The binder covers a mostly helical surface of a SAM domain-containing protein from bdelloid rotifers (Bdelloidea), where acidic and amide side chains lie beside aromatic and aliphatic ones and the site extends to the end of the chain. All structures and binding outcomes described here come from computation, not measurement.

The target sequence is: MLTNQPNGSSRTPPESAPSTPSSSESCSESGKDLIKQLTVDDVKNWVGQTRFHDLAETWYQYNVNGKELLEISKTGHLTNGTLILSGYELVQFQVILNRFGFELELE

The starting binder, a nanobody numbered sequentially along its chain, is: EVQLQASGGGLVQAGGSLRLSCAASRSISRYLRHGWYRQAPGKQRELVASISIVNVIKYPDSVKGRFAISRDNAENTVYLQMNSLKPEDTAVYYCNTERSSDLEFWGQGTQVTVSS

Predicted structure:
């Protein structure tokens, strides 16, 4: 089966609610503290549900836990210096991780 | 802050099944982990099932394949389905939920007794 056709007929988000231009700030420290507590297994499963799903197995082999997710988001590297993401992909990762952090801290 | 009520325990013959429920007093959909633990007399409390906010599920070998944890966020309830019960599963079962590593809540226990 193929059809990786993502956006037939200009699929728009459910609604383009007026985004509060939150200046792209990262989630709060509460959200980051919750992210840090994700295990390697949690990270693999979460990443597997994102556009970075192809990296899930590799990140599992690198033992990427929640602390490493935050390091990758901050620097593009693991704490040991291994380059993981850069450029556009790093920016995309920052967006989805920040969104997840915001979701974790909501009641 | 959140109160948990465990129920569904009882007496059952070996080979039987029980379903435990852990009802939360408020939404727990954004809590990091939910777990079921058990403690038999004279023994330490042990984990028997956990489910994380991203649906990573873990079981110890002693119950793997026989027990299944699930959650229903709409009902604020976490379940433990216990199949193929053995006398050694006899214990008081407790549920907990973890908002974070420093903030967790426990329910009262429900007794499960498996007769041979």
């Amino acid at each position: 089966m193929l059809t990786n056709q993502p956006n037939g007929s200009s699929r728009t988000p459910p609604e383009s609610a007026p985004s509060t231009p939150s200046s792209s700030e990262s989630c709060s420290e509460s959200g980051k503290d919750l992210i840090k507590q994700l295990t390697v297994d949690d990270v693999k499963n979460w990443v597997g549900q994102t556009r970075f799903h192809d990296l899930a197995e590799t990140w599992y082999q690198y033992n990427v836990n929640g602390k490493e997710l935050l390091e990758i988001s901050k620097t593009g590297h693991l704490t040991n210096g291994t380059l993981i993401l850069s450029g556009y992909e790093l920016v995309q990762f920052q967006v989805i991780l920040n969104r997840f952090g915001f979701e974790l801290e909501l009641e | 802050e959140v109160q948990l009520q465990a129920s569904g325990g009882g007496l059952v013959q070996a080979g039987g099944s029980l379903r435990l429920s852990c009802a939360a007093s408020r939404s727990i959909s954004r809590y990091l982990r939910h777990g079921w633990y058990r403690q038999a007399p004279g023994k330490q409390r042990e984990l028997v099932a956990s489910i994380s906010i991203v649906n990573v599920i873990k079981y110890p070998d002693s119950v793997k394949g026989r027990f299944a944890i699930s959650r229903d966020n709409a009902e604020n309830t976490v379940y433990l389905q216990m199949n193929s019960l053995k006398p050694e599963d006899t214990a008081v079962y407790y549920c907990n939920t973890e908002r974070s590593s420093d903030l967790e809540f426990w329910g009262q226990g429900t007794q499960v007794t498996v007769s041979s």

In the starting model, the binder's CDR2 lies against target Asp41, Asp42, Asn45 and nearby hydrophobic residues, while CDR1 and CDR3 reach target Gln37 and the C-terminal segment, Glu103 to Glu107. Every mutation is made in the binder, and each variant is built on and compared with the best design so far, called the template.

If valine 56 were mutated to tyrosine and glutamate 98 to leucine, predicted binding would probably be compromised. Binder Val56 rests against target Asp41, Asp42 and Asn45, whereas binder Glu98 has no consistent partner. The variant cannot be placed reliably on the target, so its contacts offer no explanation, and neither mutation can be blamed alone.

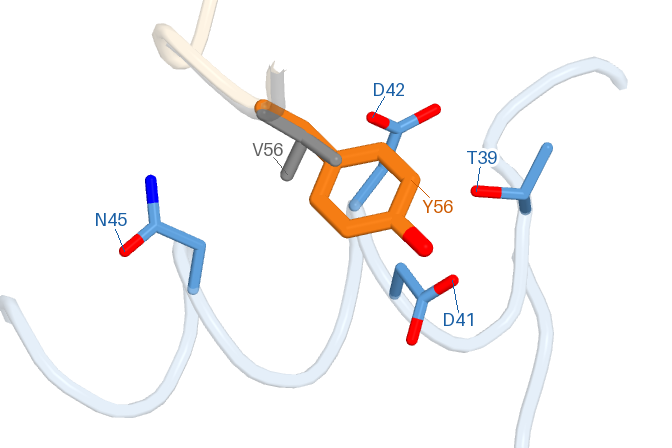
Valine 56 to tyrosine, overlaid on the template's pose, with the old side chain gray, the new one orange, and target Thr39, Asp41, Asp42 and Asn45 blue. These views use one predicted model apiece and draw its polar contacts as dashes; the description keeps to bonds found in a majority of the models.

For valine 56 to threonine, the predicted binding verdict is strongly favorable. Threonine keeps valine's branched shape and its packing against target Asp41, but replaces a methyl with a hydroxyl and hydrogen-bonds to target Asp42 and Asn45. Backbone hydrogen bonds also appear from binder Val54 to target Gln49 and from binder Asn55 to target Asn45. A polar group seems to suit this polar patch, and the variant becomes the template.

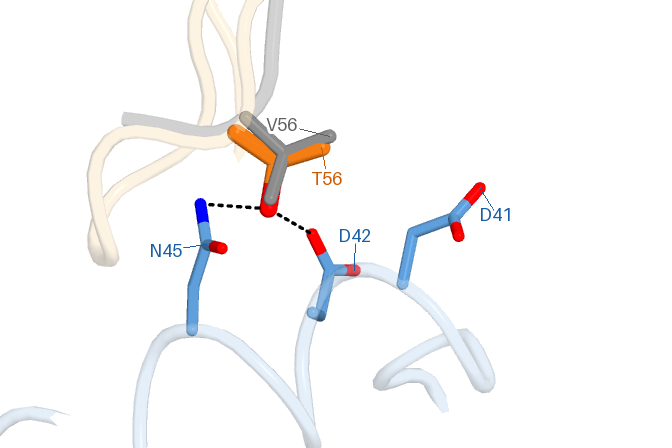
Valine 56 to threonine, beside target Asp41, Asp42 and Asn45.

Valine 54 to histidine and lysine 58 to tyrosine are evaluated together, and the computed call is strongly unfavorable. In the template, binder Val54 nestles against target Asp42, Trp46 and Phe100, and binder Lys58 forms a salt bridge with target Asp41. No dependable arrangement emerges for the variant. Crowding at the first position, loss of charge at the second, or both could be responsible.

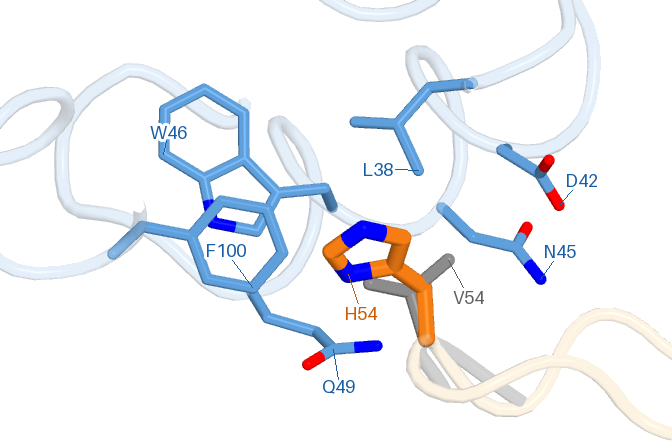
Valine 54 to histidine, overlaid on the template's pose near target Asp42, Trp46 and Phe100.

The arginine 30 to methionine variant looks, in prediction, like a much worse binder than the template. Binder Arg30 hydrogen-bonds to the backbone of target Glu103 and lies against target Leu106. Methionine still touches this segment, at target Glu103 and Leu104, but its side chain cannot donate a hydrogen bond, which suggests that packing alone is insufficient here.

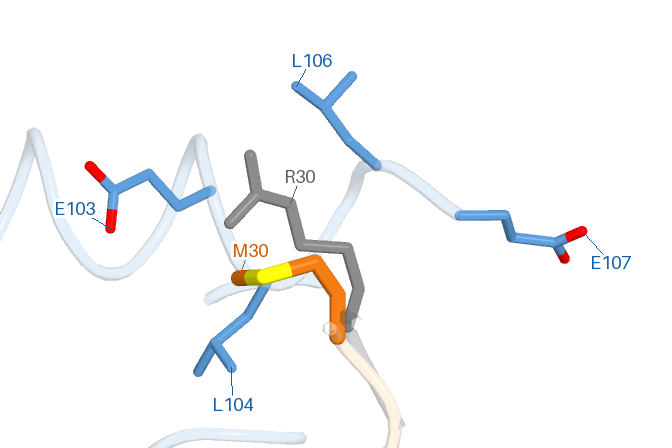
Arginine 30 to methionine, with target Glu103, Leu104, Leu106 and Glu107.

If valine 54 were mutated to isoleucine, binding would be expected to suffer severely. Valine fits against target Asp42, Trp46 and Phe100 while its backbone bonds to target Gln49. Isoleucine is also hydrophobic and branched, and only one carbon larger, yet the binder's placement becomes uncertain. The likeliest inference is that this site has very little spare room.

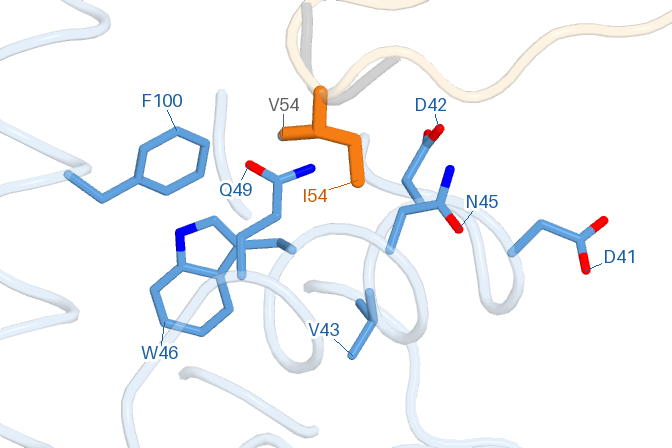
Valine 54 to isoleucine, overlaid on the template's pose near target Asp42, Trp46, Gln49 and Phe100.

Looking at arginine 30 to histidine, the modelled binding verdict is favorable. The hydrogen bond to the backbone of target Glu103 gives way to bonds with the backbone of target Leu106 and Glu107, and the ring packs against both. Elsewhere, target Asn45 gains contact with binder Val54 and loses its bond to binder Asn55. Taken with the methionine result, this suggests that position 30 needs hydrogen bonding more than a full positive charge. His30 is carried forward.

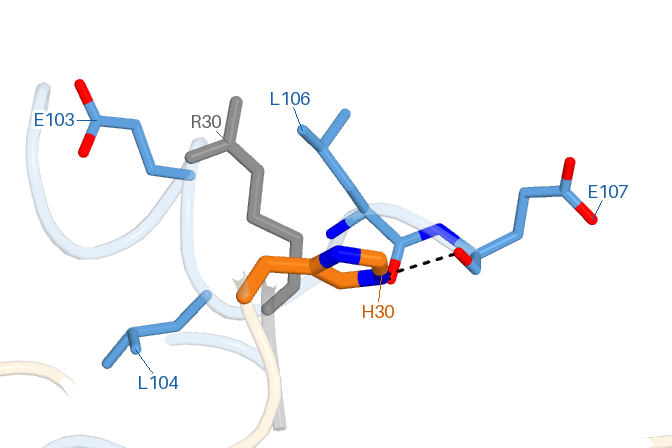
Arginine 30 to histidine, with target Glu103, Leu104, Leu106 and Glu107.

Serine 101 to asparagine is evaluated for its effect on binding, and the prediction is favorable. Binder Ser101, in CDR3, hydrogen-bonds to target Gln37 through both backbone and side chain. Asparagine preserves these bonds and also packs against the glutamine, so the benefit plausibly comes from a fuller fit with no loss of polar contact. The template now includes Asn101.

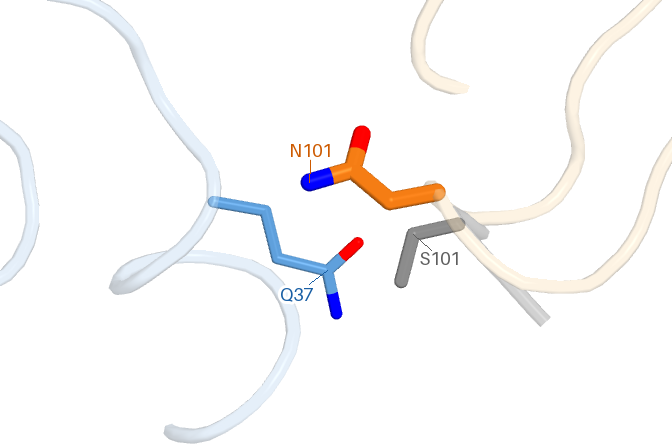
Serine 101 to asparagine, beside target Gln37.

The arginine 33 to tyrosine variant is predicted to be a much worse binder than the template. Binder Arg33, in CDR1, forms a salt bridge with target Asp42. Tyrosine hydrogen-bonds to that aspartate and rests against it, but is neutral. The binder also shifts, and its Ile53 parts from target Phe100, so both the lost charge and the bulk of the ring may contribute.

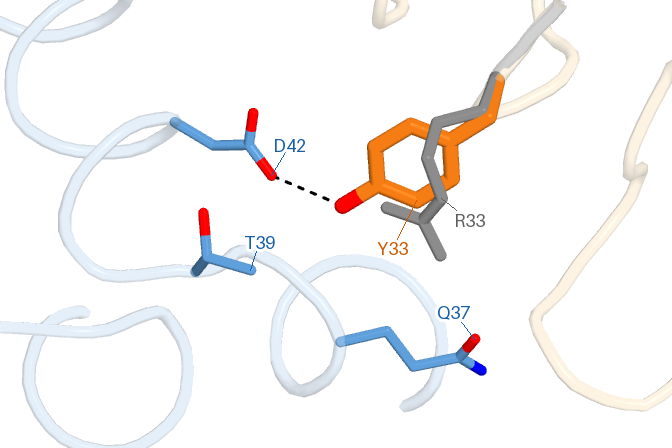
Arginine 33 to tyrosine near target Gln37, Thr39 and Asp42, with the template overlaid on the variant's pose.

If threonine 56 were mutated to arginine, predicted binding would probably be badly compromised. Arginine might seem a natural partner for target Asp41 and Asp42, but it removes the hydroxyl that bonds to target Asp42 and Asn45, and no trustworthy model of the complex results. Compact size and bonding geometry may matter more here than complementary charge.

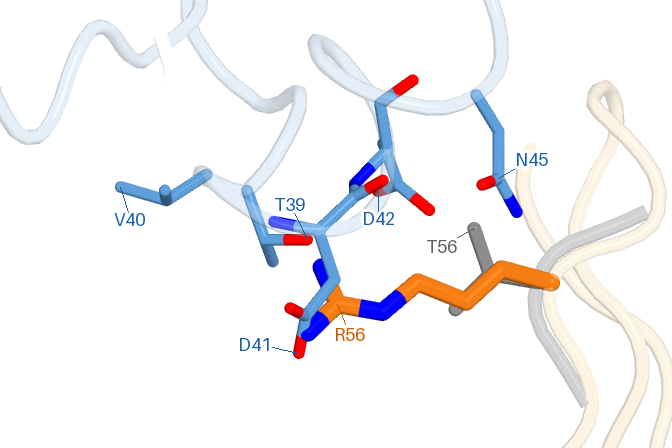
Threonine 56 to arginine, overlaid on the template's pose near target Asp41, Asp42 and Asn45.

For arginine 99 to lysine with asparagine 101 to leucine, the computed verdict is strongly unfavorable. Binder Arg99 hydrogen-bonds to the backbone of target Leu104 and Leu106, whereas lysine only grazes target Leu34. Binder Leu101 keeps the packing and backbone bond to target Gln37 but lacks the side-chain bond. Binder Leu32 and Ile53 also lose touch with target Leu34 and Phe100, respectively. Both mutations remove hydrogen bonding, and their effects cannot be separated.

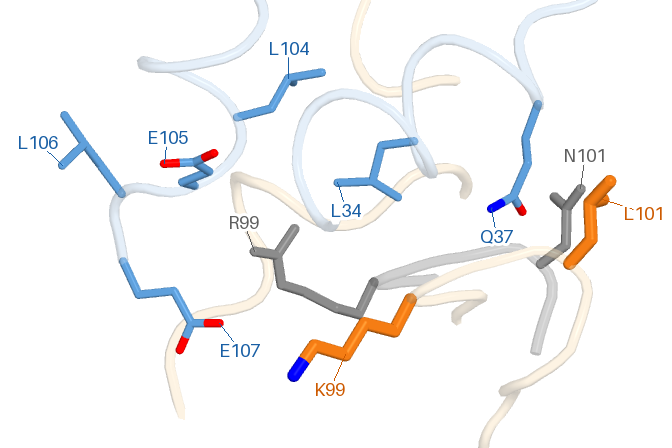
Arginine 99 to lysine and asparagine 101 to leucine, with target Leu34, Gln37, Leu104 and Leu106.

The threonine 56 to valine variant looks, as modelled, like a far worse binder than the template. The restored valine touches target Asp41 and Asn45 but cannot make threonine's hydrogen bonds. Binder His30 gains a bond to the backbone of target Glu103, while binder Ile53 leaves target Phe100 and binder Arg99 loses its bond to target Leu106. This reversal supports the importance of the hydroxyl.

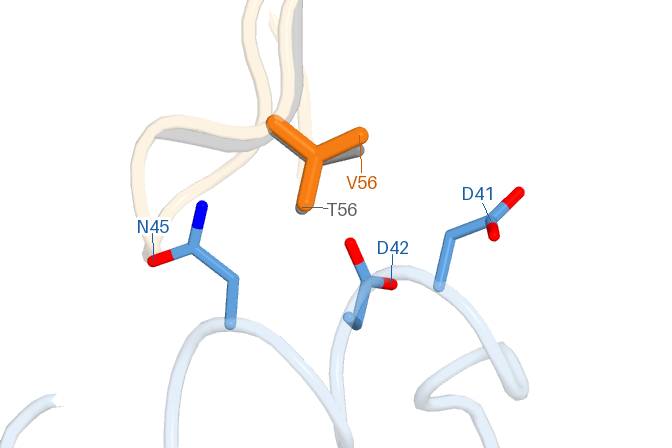
Threonine 56 to valine near target Asp41, Asp42 and Asn45, with the template overlaid on the variant's pose.

If arginine 33 were mutated to glutamine, binding would be expected to weaken greatly. The salt bridge to target Asp42 disappears, and the shorter, neutral side chain finds no lasting contact. Since tyrosine also fares poorly despite reaching the aspartate, charge pairing is probably what this position supplies.

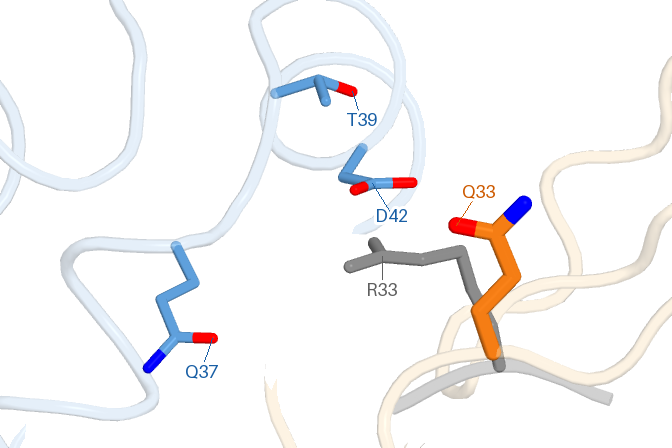
Arginine 33 to glutamine, with target Gln37, Thr39 and Asp42.

Looking at asparagine 55 to serine, the predicted binding verdict is neutral. Either residue only brushes target Asn45, so this side chain appears to contribute little, although it lies between two sensitive CDR2 positions. The template retains Asn55.

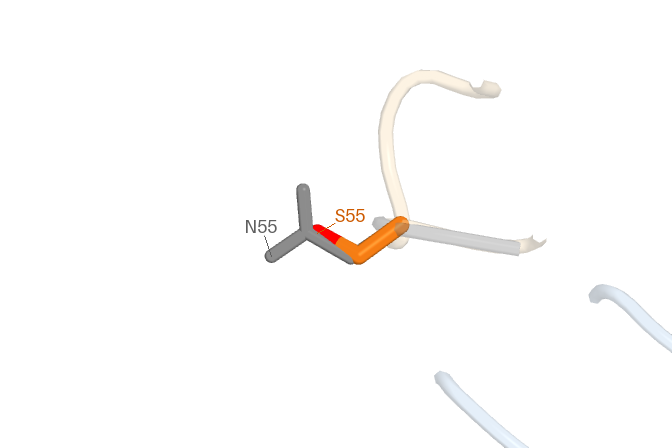
Asparagine 55 to serine, with no target residue near enough to be drawn.

Threonine 56 to glycine and asparagine 101 to lysine are evaluated together, and the computed call is strongly unfavorable. Glycine removes the side chain that bonds to target Asp42 and Asn45, and lysine replaces the amide fitted against target Gln37. The variant has no reliable docking geometry. The loss agrees with the other substitutions of binder Thr56, although the lysine may share responsibility.

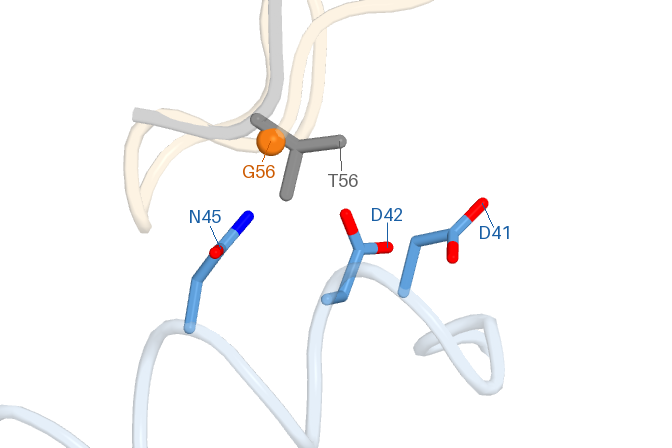
Threonine 56 to glycine, beside target Asp41, Asp42 and Asn45.

The valine 54 to isoleucine variant, now made with binder His30 and Asn101 present, again looks like a much worse binder in prediction. Valine here contacts target Asp42, Asn45, Trp46 and Phe100, and with isoleucine the complex is once more poorly defined. Gains in the other loops apparently do not relieve the constraint on this site.

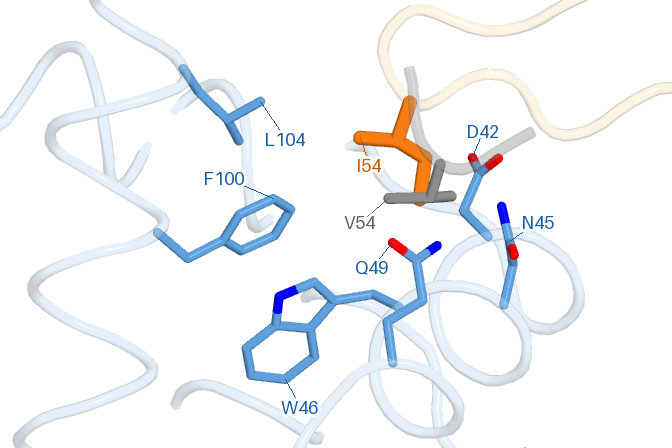
Valine 54 to isoleucine, with target Asp42, Asn45, Trp46 and Phe100.

If arginine 99 were mutated to tyrosine, modelled binding would probably be severely compromised. The hydrogen bonds to the backbone of target Leu104 and Leu106 are lost, and tyrosine makes only glancing contact with target Leu34. Binder Ile53 separates from target Phe100, and added packing of binder His30 against target Glu107 does not compensate. Arginine's long reach and branched donor group seem particularly suited to these backbone carbonyls.

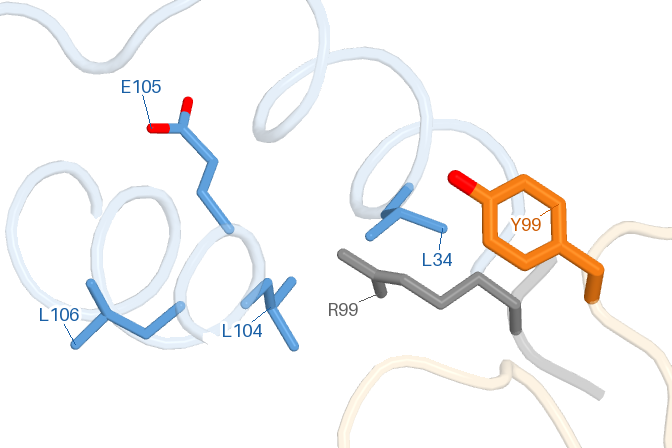
Arginine 99 to tyrosine, with target Leu34, Leu104, Glu105 and Leu106.

For isoleucine 57 to proline with asparagine 101 to proline, the predicted verdict is strongly unfavorable. Binder Ile57 has no regular contact with the target, while binder Asn101 engages target Gln37 through backbone and side chain. Proline restricts the backbone and lacks an amide hydrogen, so either loop could be disturbed, but without a credible model of the complex the cause remains open.

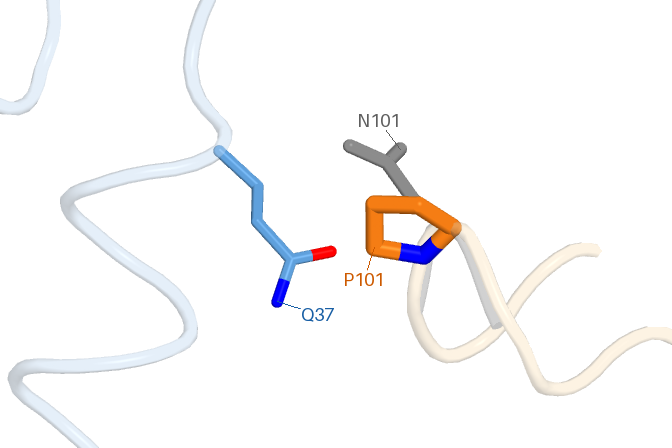
Asparagine 101 to proline, overlaid on the template's pose beside target Gln37.

Valine 54 to phenylalanine and asparagine 55 to leucine are evaluated together, and the prediction for binding is strongly unfavorable. Valine's close fit against target Trp46 and Phe100 gives way to an unresolved interface. Because binder Asn55 is peripheral and even isoleucine is poorly tolerated at position 54, the large ring is the likelier cause, though this variant does not isolate it.

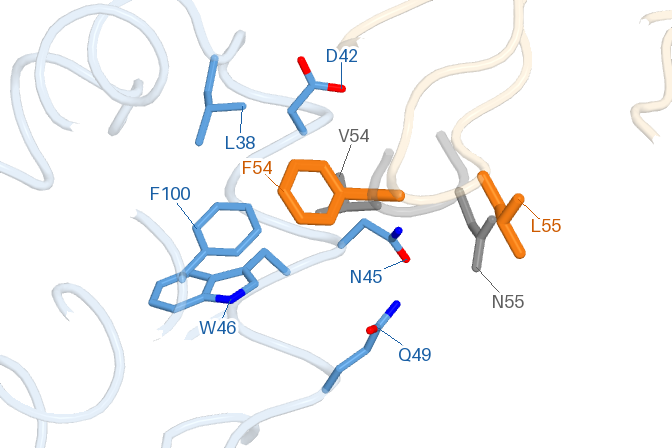
Valine 54 to phenylalanine and asparagine 55 to leucine, with target Asn45, Trp46, Gln49 and Phe100.

The variant combining isoleucine 53 to valine with glutamate 98 to glutamine looks, by prediction, like a better binder than the template. Binder Val53 keeps contact with target Leu104 but no longer reaches target Phe100, and binder His30 gains packing against target Leu104. Neither residue at binder position 98 contacts the target consistently, although removing a negative charge could ease repulsion from this acidic surface. The contacts do not clearly explain the gain or assign it to either mutation, and both are kept.

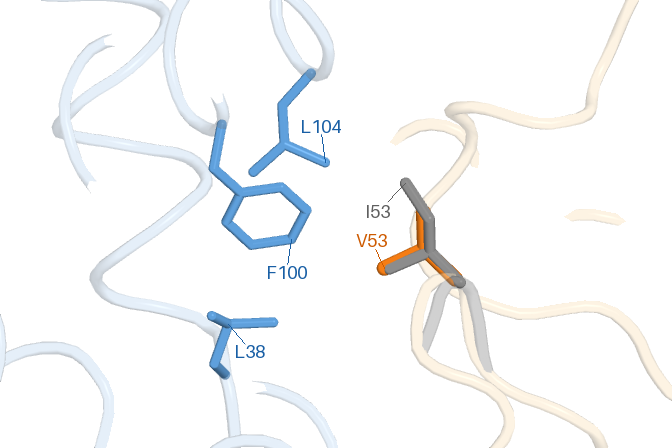
Isoleucine 53 to valine, with target Leu38, Phe100 and Leu104.

This variant is the best design overall, with a confidently modelled interface and far better predicted binding than the starting nanobody. It carries arginine 30 to histidine, isoleucine 53 to valine, valine 56 to threonine, glutamate 98 to glutamine and serine 101 to asparagine.

Its sequence is: EVQLQASGGGLVQAGGSLRLSCAASRSISHYLRHGWYRQAPGKQRELVASISVVNTIKYPDSVKGRFAISRDNAENTVYLQMNSLKPEDTAVYYCNTQRSNDLEFWGQGTQVTVSS

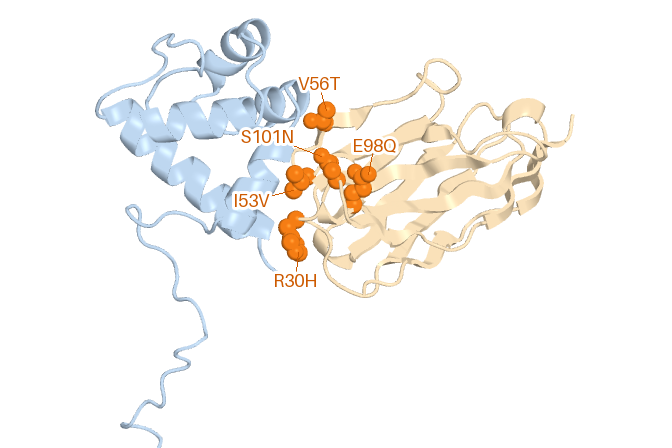
The final complex, with the target pale blue, the binder pale orange and the side chains that differ from the start shown as orange spheres.

Against the target's acidic helix, the predictions favor a binder with compact residues flanked by positive charges. Binder position 54 is best served by valine, fitted against target Trp46 and Phe100, and position 56 by threonine, whose hydroxyl reaches target Asp42 and Asn45. Binder Arg33 supplies the favored salt bridge to target Asp42. Binder Lys58 pairs with target Asp41, binder Ser52 bonds to target Asp42, and binder Leu32 covers target Leu34 and Gln37, although none of these is tested alone.

Along the target's C-terminal segment, the predictions favor side chains that hydrogen-bond to the backbone, notably binder His30 and Arg99, joined in the final model by the untested Arg26. Asparagine is preferred to serine at binder position 101, opposite target Gln37. Binder Val53 and Gln98 are supported only as a pair, and position 55 accepts serine as readily as asparagine. The changes predicted to be most worth avoiding in the binder are enlarging Val54, replacing Thr56 with a nonpolar or long side chain, neutralizing Arg33, and giving up the hydrogen bonds from positions 30 and 99 to the target's backbone.